# A nanobody against a phage tail assembly protein

The target, a phage tail assembly protein from Gammaproteobacteria: MKKTSVTIKLEYPIEYGEETISEIVLKRPKGKHLRKLPAEMDMDDILLFAGELSDLTPAQIDELDAADITKIQEKISGFLERGQKTGKKPKG

The starting nanobody: QVQLVESGGGSVQAGGSLRLSCAASGQTSSILDMGWFRQAPGKEREGVAALRVSTGSTYYADSVKGRFTVSLDNAKNTVYLQMNSLKPEDTALYYCAAVNLNLKNLLDPLPYTYWGQGTQVTVSA

A model of the two together, with the target as the first chain:
């Protein structure tokens, strides 16, 4: 069974409108997400990418606590890591 | 996961030199950008010097250019900060940081995910 998403439980749940969000589900990125991804990123790029992977609105993303943003960024970094490693080896 | 451990801090008179070390362990092959940051009492953490692992390119805050040099020993997974011509305003807690992303600004501490515990540098007049 392949995992197609990862769930992050928020340390600081957010309220937006009448909803309380206590966890975020990040989908693994697909080609459509990667086509838009800049080669170099800042925090704005990371948050935009998180919104696209999570189905959260930008306004909901804007309400996240910094501690939870750090968790999300670590998962995003992990999603991107394999493309840089597995494209080359091994050779016989 | 990556662990970073700084060492080499201490007290020195103005004009002196110190060399900081940051030993990385764990999944170090995934690190793409690394940097040195510092925080003086009552001030925000600021970028000092950083490097991009893939290219060896280095980046420096204007306040340290010509005095500090960042370098990487890939065989030891250790990044160094050589600090020459130290000034009292260089007094701070110095942190090593790393991230598995290529950053637009390597001196911005915000996107960095792995941090060391810090090592104190004190420069007396």
């Amino acid at each position: 069974m392949k995992k197609t998403s990862v769930t992050i439980k928020l340390e600081y749940p957010i309220e937006y409108g009448e909803e309380t969000i206590s966890e975020i589900v990040l989908k693994r990125p697909k080609g459509k997400h990667l086509r838009k991804l800049p080669a170099e990123m800042d925090m704005d790029d990371i948050l935009l990418f998180a919104g696209e992977l999570s189905d959260l609105t930008p306004a909901q993303i804007d309400e996240l606590d910094a501690a939870d943003i750090t968790k999300i960024q670590e998962k995003i970094s992990g999603f991107l890591e394999r493309g840089q490693k597995t494209g080359k080896k091994p050779k016989g | 996961q990556v662990q970073l451990v700084e060492s080499g801090g201490g007290s020195v008179q103005a004009g002196g030199s110190l060399r900081l070390s940051c030993a990385a362990s764990g999944q170090t092959s995934s690190i793409l950008d690394m940097g040195w940051f510092r925080q003086a009492p009552g001030k925000e953490r600021e970028g000092v010097a950083a490097l991009r692992v893939s290219t060896g390119s280095t980046y420096y805050a204007d306040s340290v250019k010509g005095r500090f040099t960042v370098s990487l020993d890939n065989a030891k997974n250790t990044v160094y900060l050589q600090m020459n011509s130290l000034k009292p305003e260089d007094t701070a807690l110095y942190y090593c940081a790393a991230v598995n992303l290529n950053l637009k600004n390597l001196l911005d501490p915000l996107p960095y995910t792995y941090w060391g515990q810090g090592t104190q540098v004190t420069v007396s007049a």

The site combines a target loop around Glu40, Met41 and Asp42 with helical surfaces bearing Met43 to Ile46 and Thr70 to Glu81. Every structure and outcome here comes from computer prediction, with nothing measured in a lab. Numbering is sequential along each chain, not by an antibody scheme. Mutated residues always belong to the binder, and their contact partners to the target.

## The CDR loops across the site

Problem: Arg52 in CDR2 forms a salt bridge with target Glu40, and the backbone of Pro111 in CDR3 hydrogen-bonds to Gln73. Relative to the starting design, is Arg52Tyr with Pro111Val predicted to bind tighter or looser?

Solution: Far looser, with no reliable pose. Tyrosine lacks the charge and valine frees the backbone; either could be responsible.

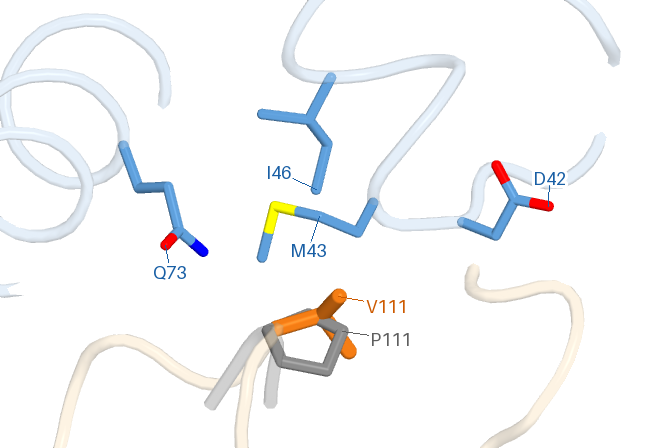
Pro111Val near Met43 and Gln73, with the old side chain gray, the new orange and target residues blue. Throughout, dashed lines are the polar contacts of just the one model drawn; some don't hold up in repeat predictions, and the text doesn't count them.

Problem: Ser30 in CDR1 grazes target Glu81 and Lys85, while Leu103 in CDR3 grazes Glu40 and Met41. True or false: Ser30Trp with Leu103Ala strengthens predicted binding.

Solution: False; it weakens sharply, and the model cannot confidently place the binder. Such faint contacts do not explain the loss.

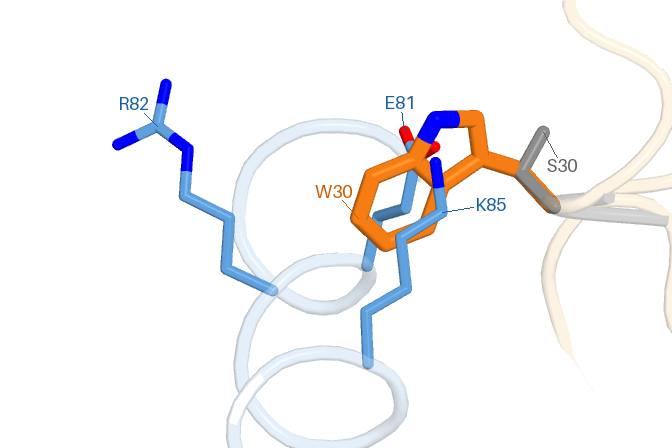
Ser30Trp, overlaid on the earlier pose, near target Glu81 and Lys85.

Problem: In CDR3, Asn100 brushes target Ser77 and Thr113 rests on Gln73. Does Asn100Leu with Thr113Ile help or harm predicted binding?

Solution: It helps, and this becomes the running best. Leu100 packs against Glu74 and Ser77, with a backbone hydrogen bond to Ser77, while Ile113 covers Thr70 and Gln73. Together they probably bury more of the helix, whose polar side chains also offer carbon to pack against.

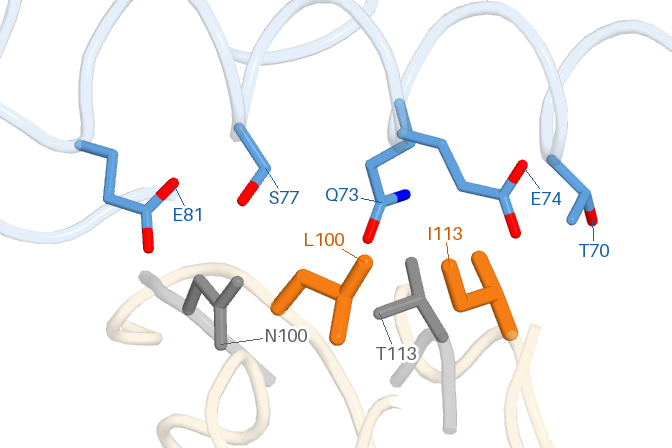
Thr113Ile and Asn100Leu beside target Thr70, Gln73, Glu74 and Ser77.

Problem: Thr55 in CDR2 has no lasting target contact. Is Thr55Ser predicted to bind tighter or looser than the running best?

Solution: Neither. Serine also stays clear of the target, and the running best keeps threonine.

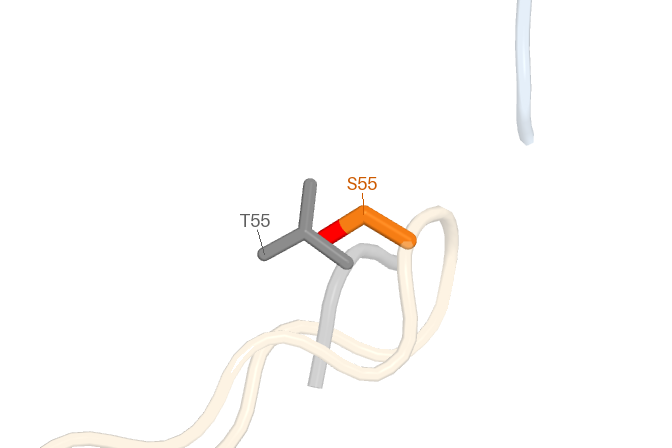
Thr55Ser, with no target residue near enough to draw.

Problem: Pro111 now lies against target Met43 besides bonding to Gln73, and Tyr114 in CDR3 packs against and hydrogen-bonds to Glu74. True or false: Pro111Thr with Tyr114Thr strengthens predicted binding.

Solution: False; it falls steeply. Thr111 keeps its predecessor's contacts and adds Asp42 and Ile46, but Thr114 loses Glu74. Shorter reach at 114 or lost rigidity at 111 may be the cost.

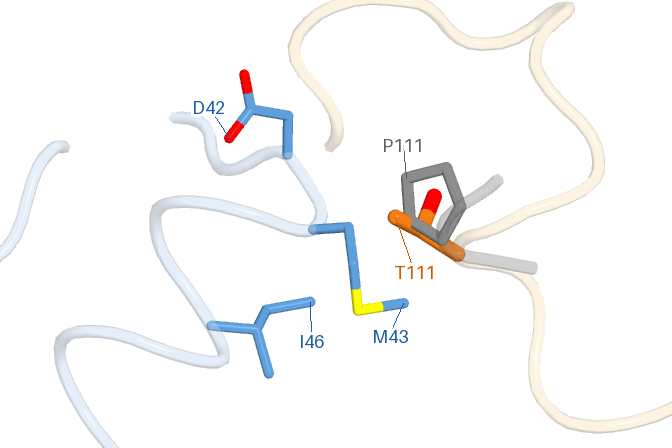
Pro111Thr beside target Asp42, Met43 and Ile46.

Problem: Leu100 contacts target Glu74 and Ser77; Leu101 in CDR3 contacts Met41, Ile46 and Ser77; Ile113 contacts Thr70 and Gln73. Do Leu100Met, Leu101Arg and Ile113Ala together help or harm predicted binding?

Solution: They harm it badly, leaving no dependable pose. A charge against greasy Met41 and Ile46 is one suspect among three changes.

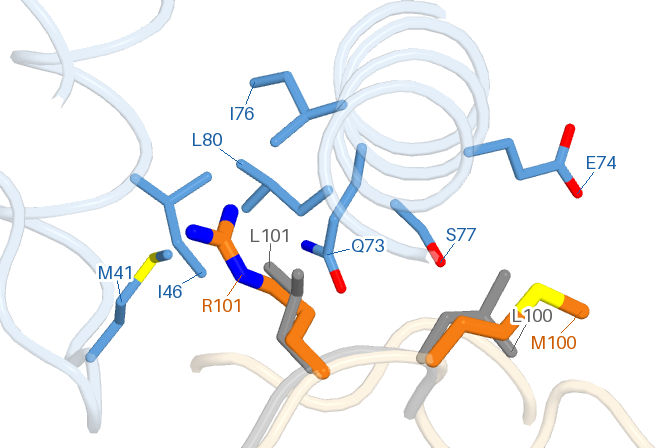
Leu101Arg and Leu100Met, overlaid on the earlier pose, near target Met41, Ile46 and Ser77.

## Along the target's acidic loop

Problem: Leu103 only skims target Glu40 and Met41. Is Leu103Glu predicted to bind tighter or looser than the running best?

Solution: Much looser, with no convincing pose. Glutamate may be repelled by this acidic stretch, or leucine may support CDR3's shape.

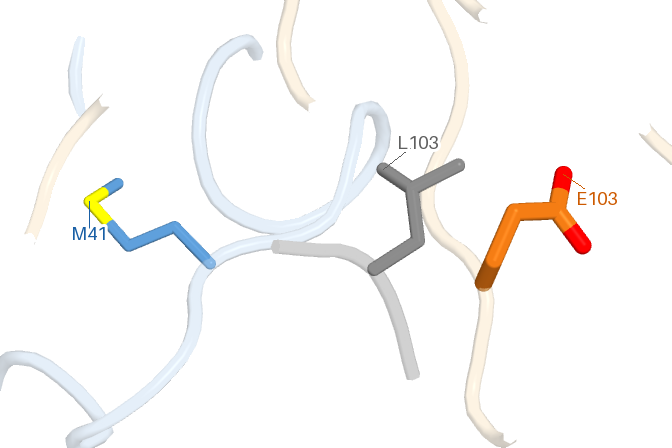
Leu103Glu near target Met41.

Problem: Ser30 sits at the fringe of target Glu81, and Leu103 at the fringe of Glu40 and Met41. True or false: Ser30Lys with Leu103Thr strengthens predicted binding.

Solution: False; it weakens. Both replacements make the same marginal contacts, leaving the drop unexplained. Every variant lacking Leu103 has suffered, which suggests a structural role.

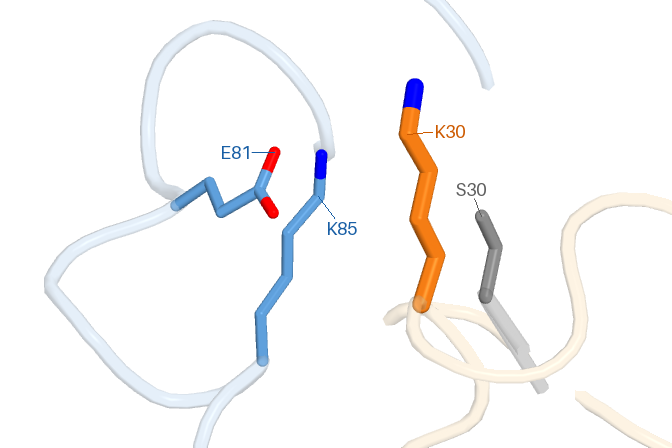
Ser30Lys near target Glu81 and Lys85.

Problem: Arg52 pairs with target Glu40. Lys104 in CDR3 lies along Glu40 to Asp42, bonds backbone to backbone with Met41, and forms salt bridges with Asp42 and Asp45. Does Arg52Tyr with Lys104Tyr help or harm predicted binding?

Solution: It does severe harm, and no trustworthy pose emerges. Removing two positive charges probably leaves the acidic cluster without partners.

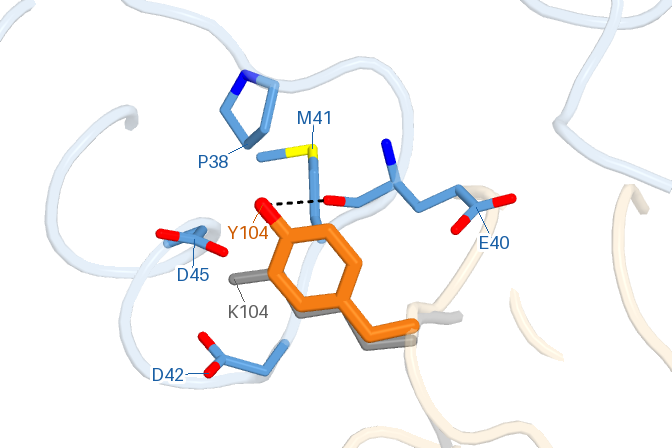
Lys104Tyr near target Glu40, Asp42 and Asp45.

## CDR1, CDR3 and the Thr70 to Glu81 helix

Problem: Ser30 brushes target Glu81, and Ile113 covers Thr70 and Gln73. Is Ser30Tyr with Ile113Thr predicted to bind tighter or looser than the running best?

Solution: Far looser. Tyr30 packs against Glu81, but Thr113 loses Thr70 and the binder shifts. Either the added bulk or the lost packing could unseat it.

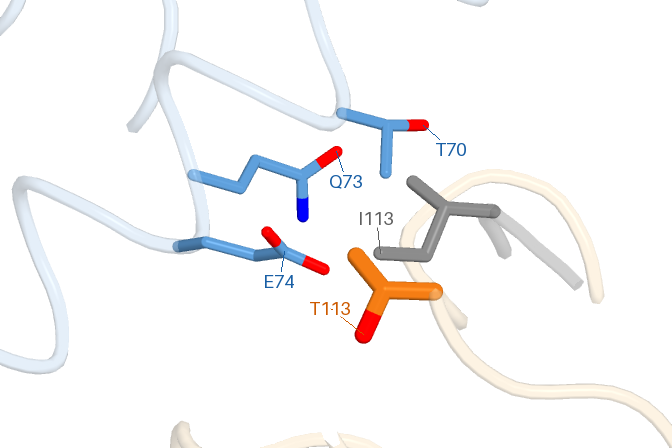
Ile113Thr beside target Thr70, Gln73 and Glu74.

Problem: Ser30 and Ile113 sit as before, with Leu101 against target Met41, Ile46 and Ser77. True or false: Ser30Tyr, Leu101Ser and Ile113Gln together strengthen predicted binding.

Solution: False; it drops drastically, and placement becomes uncertain. Making two hydrophobic contact residues polar plausibly contributes.

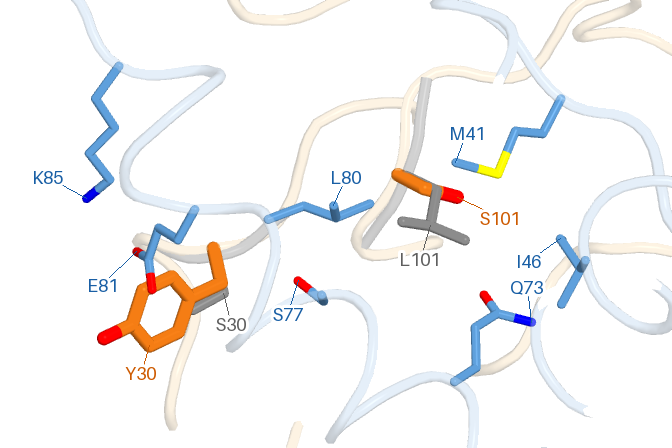
Leu101Ser and Ser30Tyr, overlaid on the earlier pose, near target Met41, Ile46 and Glu81.

Problem: Ser29 in CDR1 and Pro109 in CDR3 have no persistent target contacts, and Ser30 grazes Glu81. Do Ser29Phe, Ser30Arg and Pro109Ser together help or harm predicted binding?

Solution: They help, and all three join the running best. Only Arg30 engages the target, hydrogen-bonding to Ser77 and making both packing contact and a salt bridge with Glu81. Lysine made no such bridge, so arginine's reach and forked tip may matter, though its contribution is not isolated.

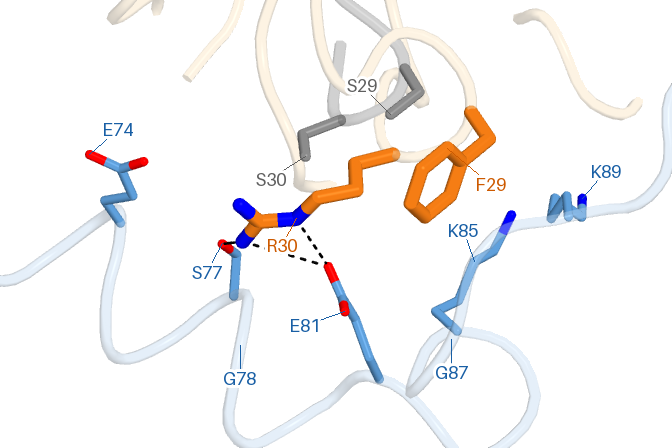
Ser30Arg and Ser29Phe near target Ser77 and Glu81.

## Around Met41 and out to the flanks

Problem: Lys104 still runs along target Glu40 to Asp42, bonding to Met41's backbone and pairing with Asp42 and Asp45. Is Lys104Phe predicted to bind tighter or looser than the running best?

Solution: Much looser, without a credible pose. This single mutation shows that lysine matters, probably because a neutral ring cannot satisfy the aspartates.

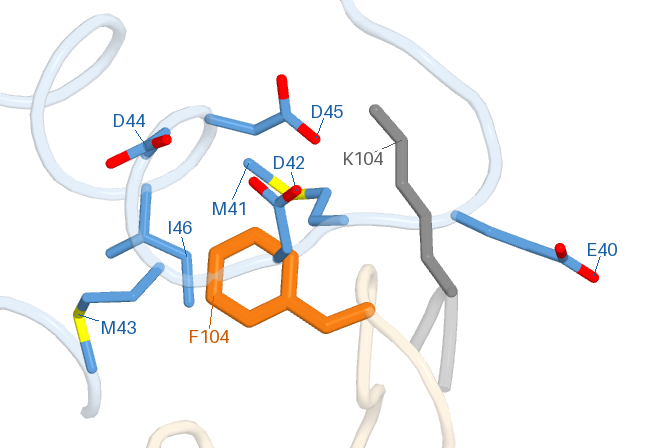
Lys104Phe, overlaid on the earlier pose, near target Asp42 and Asp45.

Problem: Asn102 in CDR3 makes a backbone-to-backbone hydrogen bond with target Met41. True or false: Asn102Leu strengthens predicted binding.

Solution: True, and it is carried forward. Leu102 keeps that bond and adds packing against Glu40, likely covering the glutamate's carbon stem.

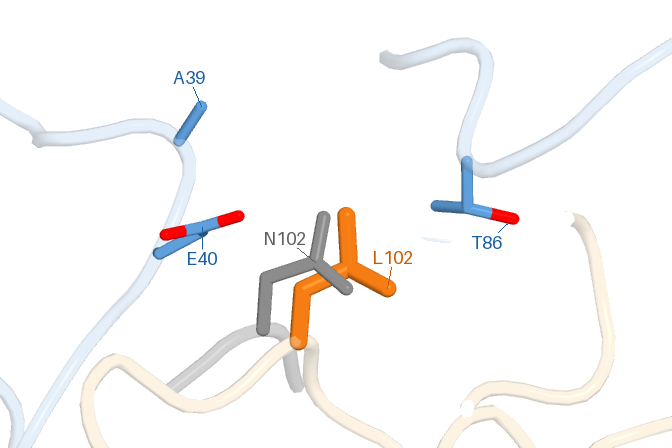
Asn102Leu beside target Ala39 and Glu40.

Problem: Leu101 now nestles among target Met41, Ile46, Gln73 and Ser77. Does Leu101Glu help or harm predicted binding?

Solution: It harms it greatly. Glu101 only grazes Met41, Ile46 and Gln73, the binder shifts, and Arg30 loses Glu81. As the arginine and serine variants also suggest, this spot seems to need a hydrophobic side chain.

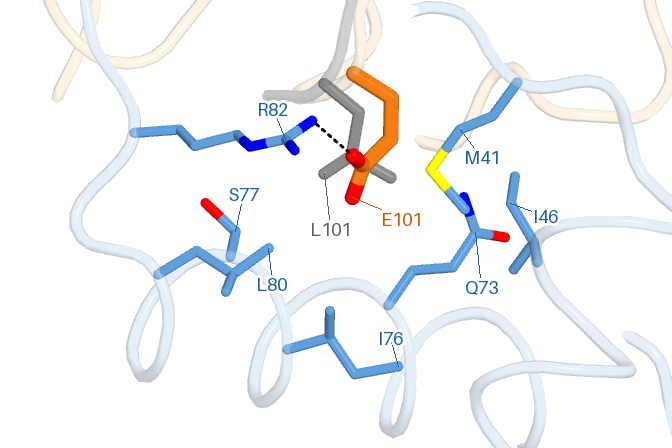
Leu101Glu near target Met41, Ile46, Gln73 and Ser77.

Problem: Leu110 in CDR3 leans on target Met43. Is Leu110Met predicted to bind tighter or looser than the running best?

Solution: Neither, so leucine stays. Methionine makes the same contact, apparently because it is similarly sized and greasy.

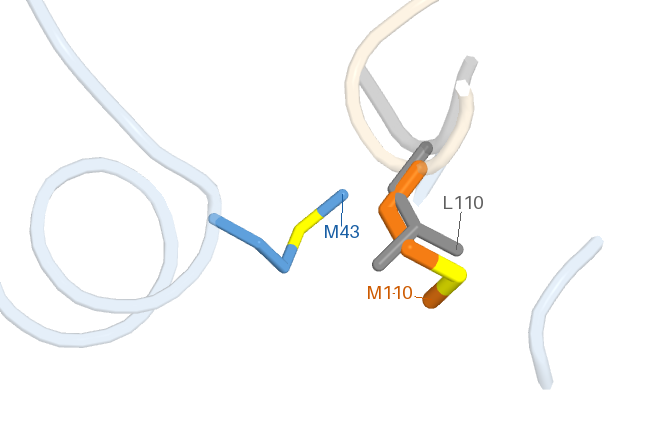
Leu110Met beside target Met43.

Problem: Arg30 holds target Ser77 and Glu81, while Leu102 contacts Glu40 and Met41. True or false: Arg30Ser with Leu102Asn strengthens predicted binding.

Solution: False; it weakens greatly. Ser30 loses the target, Asn102 keeps only its backbone bond, and Leu101 slips off Gln73 and Ser77, although Lys104 regains a bridge to Asp42. The loss exceeds the earlier gain from Leu102, suggesting that Arg30 matters too.

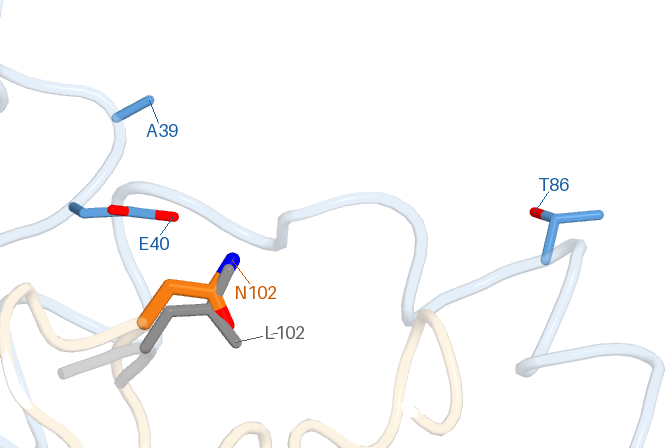
Leu102Asn beside target Ala39 and Glu40.

Problem: Arg30 grips target Ser77 and Glu81, Leu100 rests on Ser77, and Leu32 in CDR1 has no stable contact. Do Arg30Tyr, Leu32Pro and Leu100Phe together help or harm predicted binding?

Solution: They harm it heavily. Both rings pack against Glu81, Phe100 keeps Ser77, and Lys104 picks up Asp42. However, Arg30's polar bonds vanish, the pose moves and Leu101 loses Gln73. Packing may be a poor substitute for the salt bridge, or Pro32, still off the target, may distort CDR1.

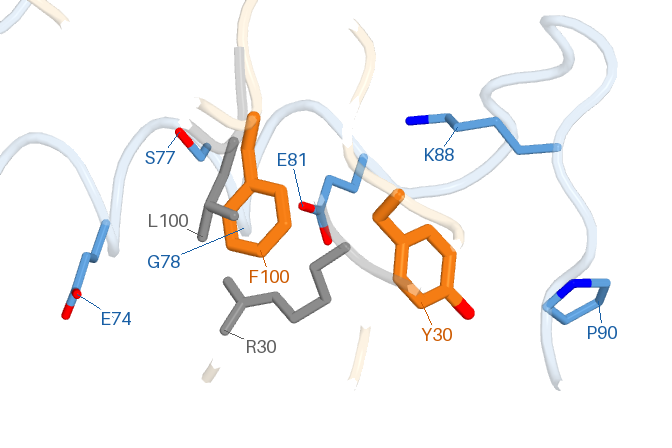
Arg30Tyr and Leu100Phe near target Ser77 and Glu81.

## What this target wants

The best design carries Ser29Phe, Ser30Arg, Asn100Leu, Asn102Leu, Pro109Ser and Thr113Ile. It has a confidently modelled interface and is predicted to bind far better than the start.

Its sequence: QVQLVESGGGSVQAGGSLRLSCAASGQTFRILDMGWFRQAPGKEREGVAALRVSTGSTYYADSVKGRFTVSLDNAKNTVYLQMNSLKPEDTALYYCAAVLLLLKNLLDSLPYIYWGQGTQVTVSA

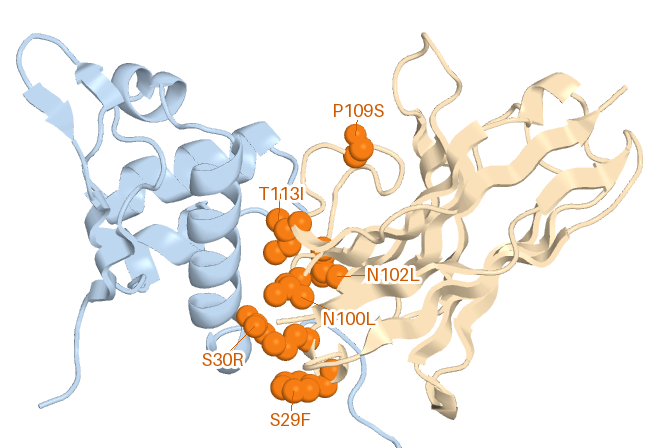
The final complex, with the target pale blue, the binder pale orange and changed side chains as orange spheres.

The predictions favor a hydrophobic CDR3 flanked by positive charges. Binder Leu101 sits against target Met41 and Ile46, Leu100 and Ile113 cover the helix, Leu102 covers Glu40, and leucine or methionine at 110 meets Met43. Binder Lys104, Arg52 and Arg30 pair with target Asp45, Glu40 and Glu81, respectively. Hydrogen bonds complete the fit: the backbones of binder 102 and 104 to Met41, Pro111's backbone to Gln73, and Tyr114 to Glu74.

The predictions disfavor acid at 101 or 103 and aromatic rings at 104. Less certainly, since these came in combinations, they disfavor other polar residues at 101, rings at 30 or 52, smaller or polar residues at 113, and replacing Pro111 or Tyr114. They also favor keeping Leu103, however little it touches the target.